# Minibinder variants against phosphoheptose isomerase

Target, phosphoheptose isomerase from Chrysiogenaceae: MDTYDIISRQLKEHRQLLDQMEQLIPTIATIADVIAGALRHKHKVLLMGNGGSASDAMHMAGELLGRFLLERHSYPAIALCADNAAMTAIANDYGYENVFRRQVEGLCQGGDIVFGISTSGNSPNVISAMEEAHRKGGVTISLSGRDGGKLAAMTHHSIIIPSPHTPRIQEMHIMVIHILCDLIEKRMEFG

Starting binder: DAEAFIRTAARNRSQNGLLPPEAKALYKELENAPDEKFDAVLEKVKKKLGEEPFAPALALANQ

The two are predicted to dock like this:
Amino acid sequence: MDTYDIISRQLKEHRQLLDQMEQLIPTIATIADVIAGALRHKHKVLLMGNGGSASDAMHMAGELLGRFLLERHSYPAIALCADNAAMTAIANDYGYENVFRRQVEGLCQGGDIVFGISTSGNSPNVISAMEEAHRKGGVTISLSGRDGGKLAAMTHHSIIIPSPHTPRIQEMHIMVIHILCDLIEKRMEFG
Amino acid sequence: DAEAFIRTAARNRSQNGLLPPEAKALYKELENAPDEKFDAVLEKVKKKLGEEPFAPALALANQ
């Protein structure tokens, strides 16, 4: 397979997937309303993911804590994957499956948003964190791909990117994150 | 409440673009089933689509 075919095929995969994203518009809108509602009631957003999905979690936390497109006050959001001391200490002492669950145990209060990002929908440390989030009274959201895995069956809200390709899934994940941040700001600042 | 978690799981699954239309319709039927028909619809969906899609929801209901 030549270089041009490799590039062209991936562009085609992205374009076809983007057309399928239209069916997710109502779900994305609902999730934006859920997050904005929680923030209005002084709850916070806890985000998590592994690898590229850890980058996406940190990206979203930064957009909420900092700002996205509007000048506005900070919205409380924490990417649990960003605290290297917590990640390494928990992994060393309790195992990597617990790196997010232990932080949810300590930080999550009733009404808080717990937002897990997993392209397979089956990351054990995210699943374990969602189990703990339910025990704490958190509102659980998953952002996944493929068939949504276990996460789609266990979270209050779920966005499933309908692709088997991790790179394509992650391209749509960052797009959804930006759309969510735009909608959340508008809901918080203009109603 | 196990029923609420199962309806939520069905709703989430019905949005999966990779599923055949028949599978999406079954999940949608379960999500919207009247309370008095819920168990019957759940058994129908389990027979056609398997029990694994509901295992995480049932585990949450028991904690």

All structures and binding outcomes here were computed, not measured.

## 1. Position 18

Changing binder leucine 18 to phenylalanine loosened predicted binding. Neither sequence had a reliable pose, so no contact could explain the difference. The starting binder remained the working design.

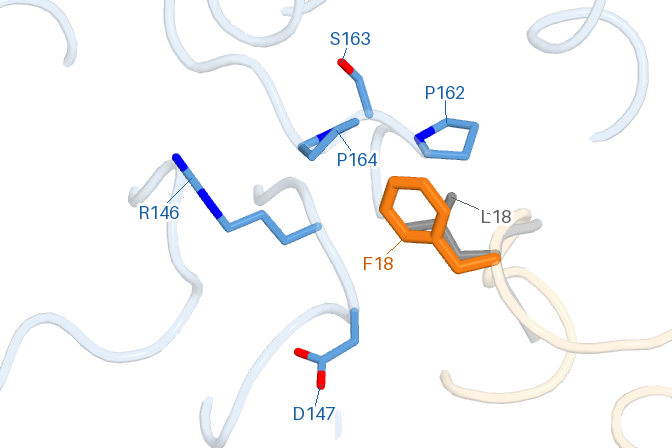
Leucine 18 to phenylalanine near target Arg146, Asp147 and Pro162–Pro164, with the old side chain gray, the new one orange and target residues blue. Only one of the repeated predictions is pictured each time, with dashes for its possible hydrogen bonds; the text goes by what most predictions agree on, which may be fewer bonds.

## 2. Position 8

Predicted affinity improved with threonine 8 to isoleucine. A credible pose emerged, with Ile8 in the first helix resting against target His156. A larger nonpolar side chain probably suited the histidine ring better than threonine's hydroxyl. This became the working design.

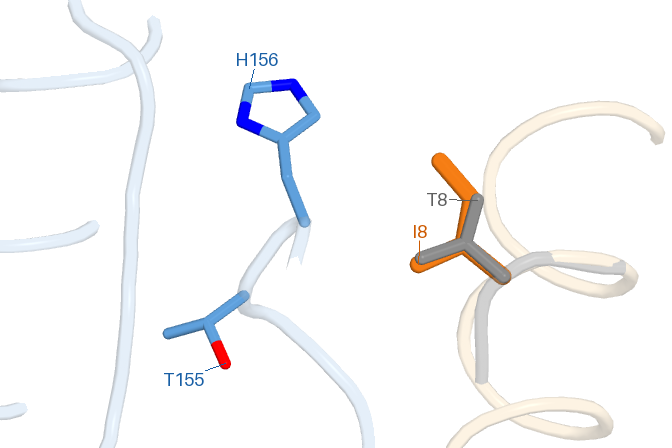
Threonine 8 to isoleucine beside target Thr155 and His156.

## 3. Positions 16, 56, 57 and 60

Against a variant with asparagine 16 to aspartate, proline 56 to lysine, alanine 57 to serine and leucine 60 to alanine, the working design was predicted to bind far better. The variant had no dependable pose.

Loop residue Asn16 had lain against target Ile160. In the fourth helix, Pro56 had met target Lys150 and Ala153, Ala57 had grazed Ala153, and Leu60 had covered Glu131, His134 and Met154. Shrinking Leu60 or placing lysine beside Lys150 could have hurt, but neither was tested alone.

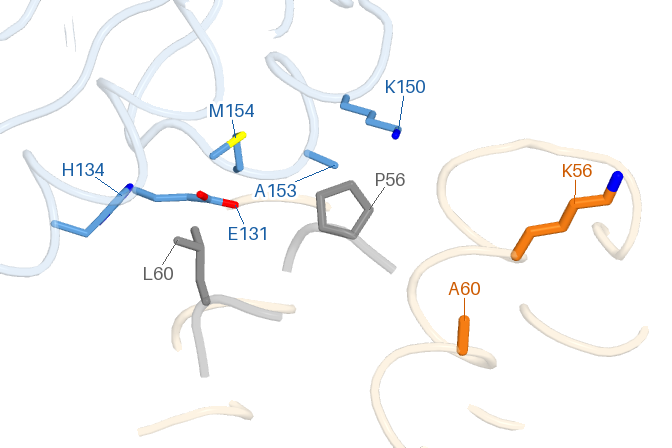
Leucine 60 to alanine and proline 56 to lysine, overlaid on the earlier pose by target Glu131, His134, Lys150, Ala153 and Met154.

## 4. Positions 15, 18 and 40

Introducing glutamine 15 to aspartate, leucine 18 to phenylalanine and alanine 40 to glutamate gave much looser predicted binding, and the variant was dropped. Its pose was uncertain. In the loop, Gln15 had hydrogen-bonded to target Thr27 and Leu18 had touched Arg146 and Pro162, while Ala40 had made no lasting contact.

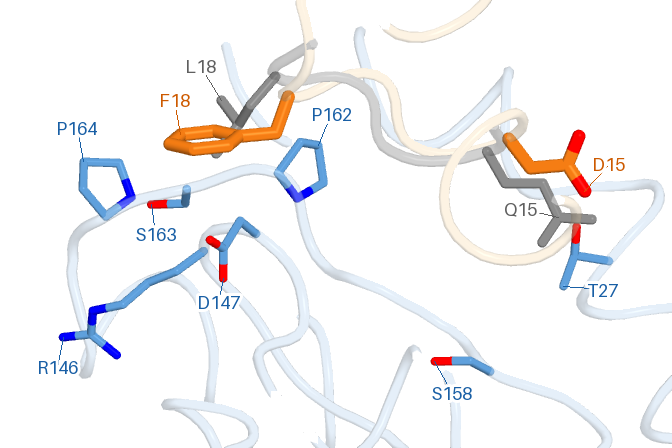
Leucine 18 to phenylalanine and glutamine 15 to aspartate, with target Thr27, Arg146 and Pro162.

## 5. Positions 9, 15 and 18

Modelled affinity rose with alanine 9 to glycine, glutamine 15 to aspartate and leucine 18 to phenylalanine, and all three were kept.

Phe18 extended leucine's contacts with target Arg146 and Pro162 to Asp147, Ser163 and Pro164, as suits a broad ring lying across loops. Asp15 gave up target Thr27. Ala9 had pressed on target Ala153, whereas Gly9 only brushed Ala152 and Ala153. Binder Arg13 settled onto those alanines, losing its hydrogen bond to the Gly149 backbone.

Both loop substitutions had appeared in variant 4, so the reversal came from adding Gly9, omitting Glu40, or both.

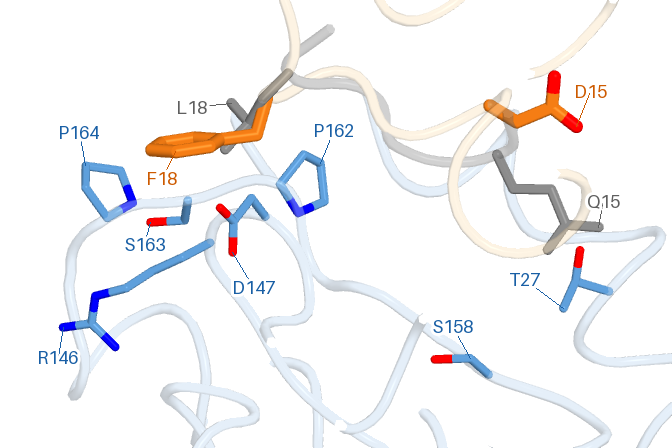
Leucine 18 to phenylalanine and glutamine 15 to aspartate, with target Thr27, Arg146, Asp147 and Pro162–Pro164.

## 6. Position 25

Between the working design and the alanine 25 to glutamate variant, the predictions preferred the variant, which was adopted. Neither side chain, in the second helix, consistently reached the target, leaving the gain unexplained.

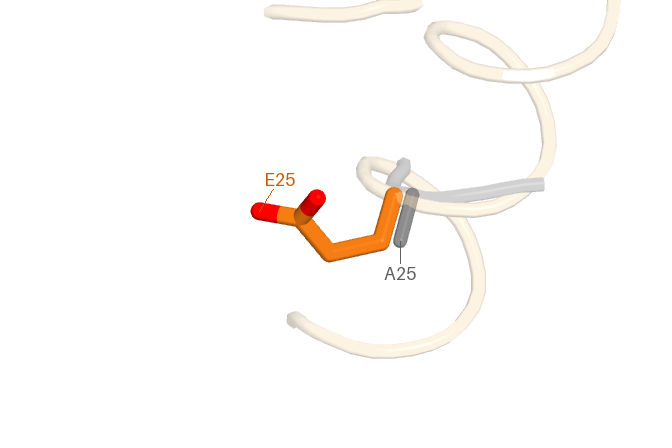
Alanine 25 to glutamate, with no target residue close enough to draw.

## 7. Positions 5, 23, 40 and 62

Introducing phenylalanine 5 to leucine, alanine 23 to glutamate, alanine 40 to glutamate and asparagine 62 to lysine tightened predicted binding. All were carried forward.

Phe5 had skimmed target His134 and Ala153, and Leu5 skimmed only Ala153. The other positions stayed off the interface, so contacts offered no clear cause. Glu40 was evidently acceptable in this background.

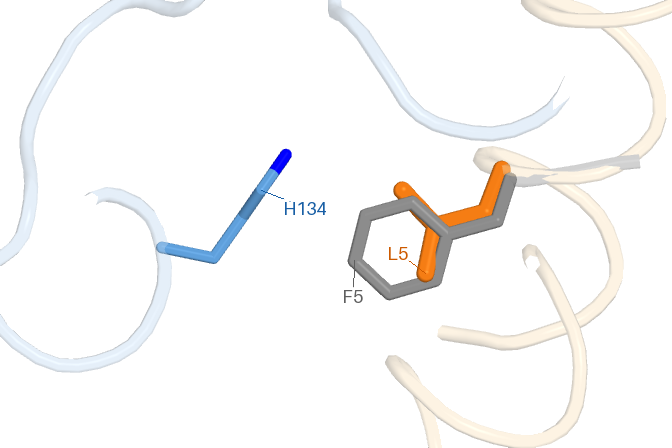
Phenylalanine 5 to leucine near target His134.

## 8. Position 12

Predicted affinity was badly compromised by asparagine 12 to aspartate, which was rejected. Asn12, in the first helix, had hydrogen-bonded to the backbone of target Ala152 and Thr155 and leaned on Ser158. With Asp12, no reliable pose remained. Aspartate has a similar shape but lacks the amide's hydrogen-bond donor, so it probably confronted backbone carbonyls with a negative charge.

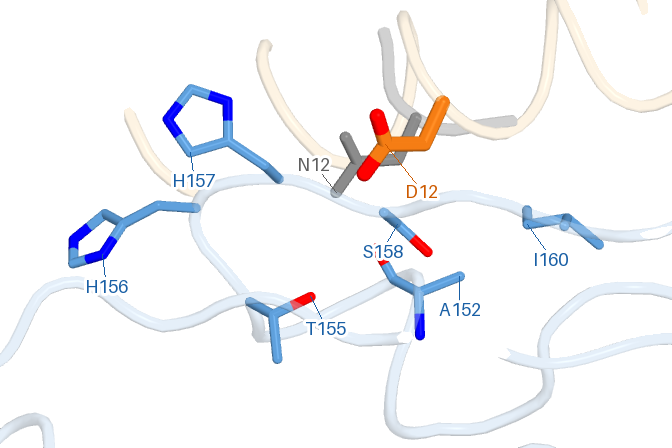
Asparagine 12 to aspartate, overlaid on the earlier pose by target Ala152, Thr155 and Ser158.

## 9. Positions 4 and 14

Compared with a variant carrying alanine 4 to glutamate and serine 14 to alanine, the working design was the better predicted binder and stayed. Neither first-helix position held a target contact before or after, so the cause was unclear.

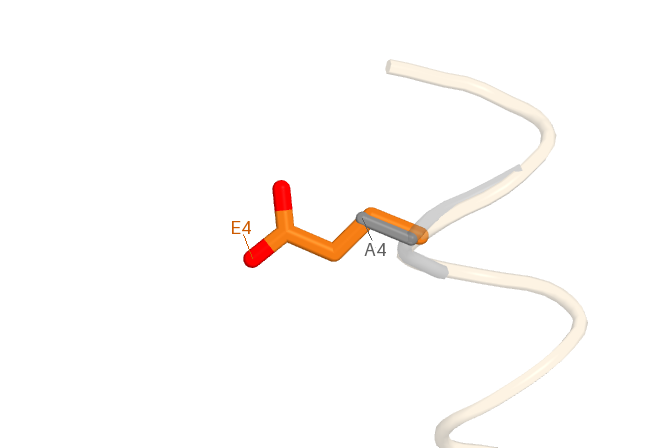
Alanine 4 to glutamate, with no target residue within drawing range.

## 10. Position 11

Changing arginine 11 to methionine greatly loosened modelled binding and was not kept. Arg11 had hydrogen-bonded from the first helix to the backbone of target His156, and the variant could not be placed with confidence. Methionine is long but has no side-chain donor, suggesting that arginine's polar tip mattered.

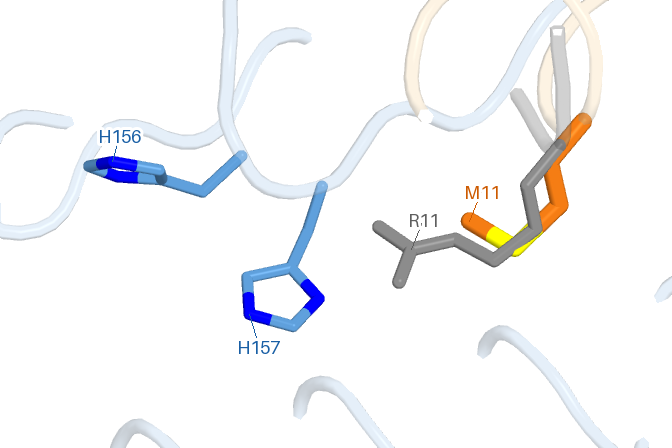
Arginine 11 to methionine near target His156 and His157.

## 11. Positions 8, 15, 16 and 53

Expected affinity fell sharply with isoleucine 8 to glutamine, aspartate 15 to phenylalanine, asparagine 16 to aspartate and proline 53 to alanine. The variant lacked a dependable pose and was dropped.

Ile8 had rested on target His156, and Asn16 had touched Ile160 while hydrogen-bonding to the Arg146 backbone. Asp15 and Pro53 had merely grazed target Gln23 and Ala153, respectively. Losing the nonpolar contact at 8 or the amide at 16 seemed the likeliest cause.

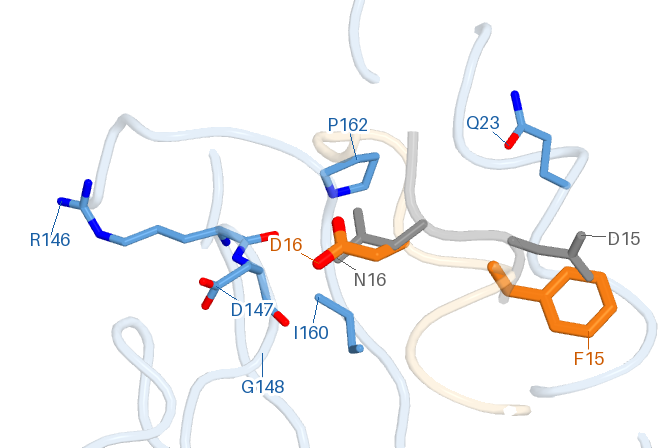
Asparagine 16 to aspartate and aspartate 15 to phenylalanine, overlaid on the earlier pose by target Gln23, Arg146 and Ile160.

## 12. Position 9

Against the glycine 9 to arginine variant, the working design was predicted to bind much more tightly and was retained.

Where glycine had scarcely touched target Ala152 and Ala153, Arg9 pressed on both, formed a salt bridge with Asp147 and hydrogen-bonded to the Asp147 and Gly149 backbone. But the pose shifted. Binder Ile8 left His156 for Ala153 and Met154, Arg13 lost both alanines, and Arg11 gained a bond to the Thr155 backbone. The bulky side chain apparently displaced the helix, costing more than its new bonds supplied.

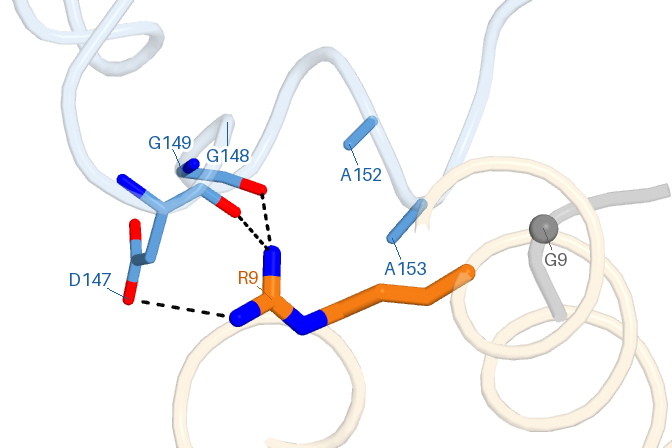
Glycine 9 to arginine among target Asp147, Gly149, Ala152 and Ala153.

## 13. Positions 5, 16 and 18

Introducing leucine 5 to phenylalanine, asparagine 16 to histidine and phenylalanine 18 to asparagine gave far looser predicted binding, so none was kept.

Phe5 traded a glancing contact with target Ala153 for packing against His134. His16 retained target Ile160 but lost the Arg146 backbone bond. Asn18 exchanged the ring's broad footprint for a hydrogen bond to target Gln20, and binder Arg13 left Ala152. The loop's losses plausibly outweighed the gains.

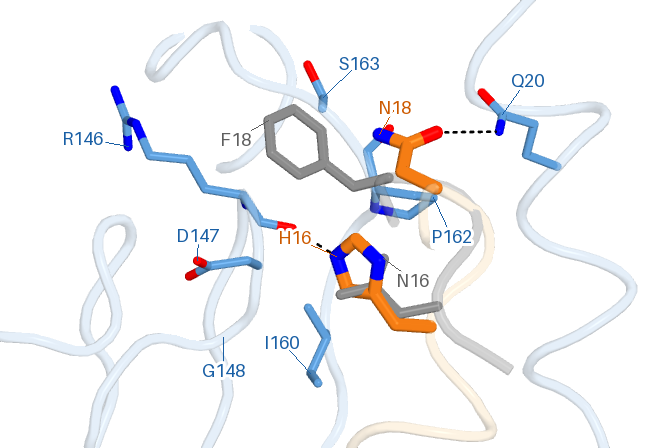
Asparagine 16 to histidine and phenylalanine 18 to asparagine near target Gln20, Arg146, Ile160 and Pro162.

## 14. Positions 3, 14 and 48

Computed affinity dropped steeply with glutamate 3 to glutamine, serine 14 to alanine and lysine 48 to glutamate, and the variant was set aside.

None of these positions steadily touched the target. Nevertheless, binder Asn16 lost its Arg146 backbone bond, and Arg13 left target Ala152 and Ala153 to bond with the Gly149 backbone. Any effect was presumably indirect.

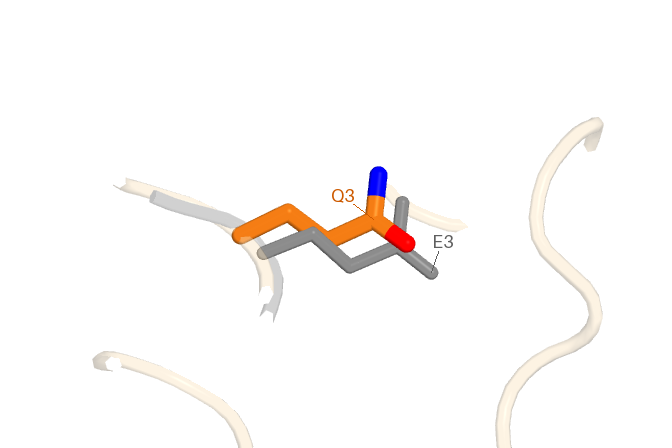
Glutamate 3 to glutamine, with no target residue near enough to show.

## 15. Positions 11, 16 and 17

Between the working design and a variant with arginine 11 to glutamine, asparagine 16 to valine and glycine 17 to asparagine, the predictions strongly favored keeping the working design.

No trustworthy pose survived. Glutamine may have been too short to replace Arg11 at the target His156 backbone, and valine could not reproduce Asn16's side-chain hydrogen bonding. Gly17, lightly touching target Gln20, Gln23 and Pro162, may also have helped the loop turn.

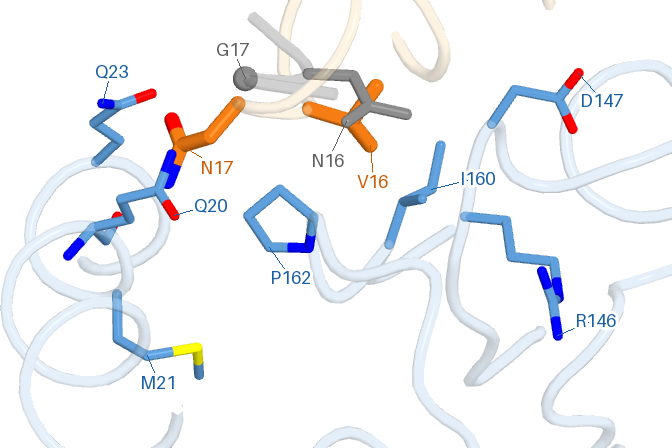
Asparagine 16 to valine and glycine 17 to asparagine, overlaid on the earlier pose by target Gln20, Gln23, Arg146, Ile160 and Pro162.

## 16. Positions 14 and 31

Introducing serine 14 to alanine and glutamate 31 to lysine tightened predicted binding, and both were kept. Neither position had a persistent target contact to explain this. Ala14 had also appeared in two weaker variants, so its own contribution remained unknown.

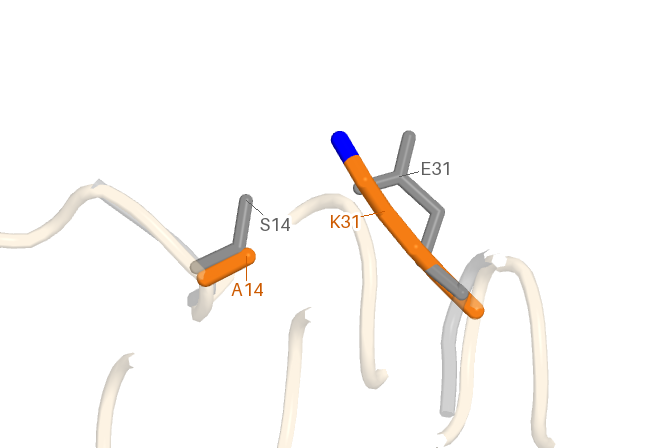
Serine 14 to alanine and glutamate 31 to lysine, with no target residue close enough to draw.

## What the predictions favored

Variant 16 was the best overall, with a confident interface and far better predicted binding than the start.

Final binder: DAEALIRIGARNRADNGFLPPEEKELYKELKNAPDEKFDEVLEKVKKKLGEEPFAPALALAKQ

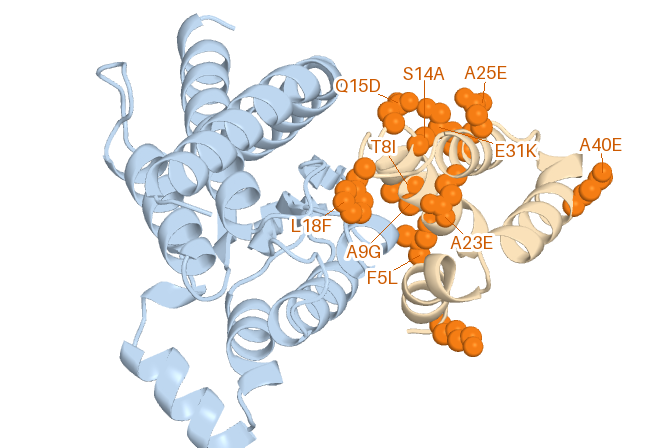
The final complex, with the target pale blue, the binder pale orange and side chains differing from the start as orange spheres.

The predictions favored a first helix carrying nonpolar Ile8 against target His156, with hydrogen-bond donors Arg11 at the His156 backbone and Asn12 at the Ala152 and Thr155 backbone. Single substitutions supported all three. They also favored a small residue at binder position 9, with Arg13 lying across target Ala152 and Ala153.

Evidence elsewhere was less direct. In the binder loop, the preferred arrangement had Asn16's amide at target Arg146 and Ile160, Phe18's ring across Arg146, Asp147 and Pro162–Pro164, and Leu19 on Asp147. Near the binder's end, nonpolar Pro56 met target Lys150 and Ala153, Leu60 covered Glu131, His134 and Met154, and Gln63 hydrogen-bonded to Arg135 and the Glu131 backbone.

The predictions argued against removing donors at 11 or 12, putting a bulky residue at 9 even for a salt bridge, and, more tentatively, replacing Asn16.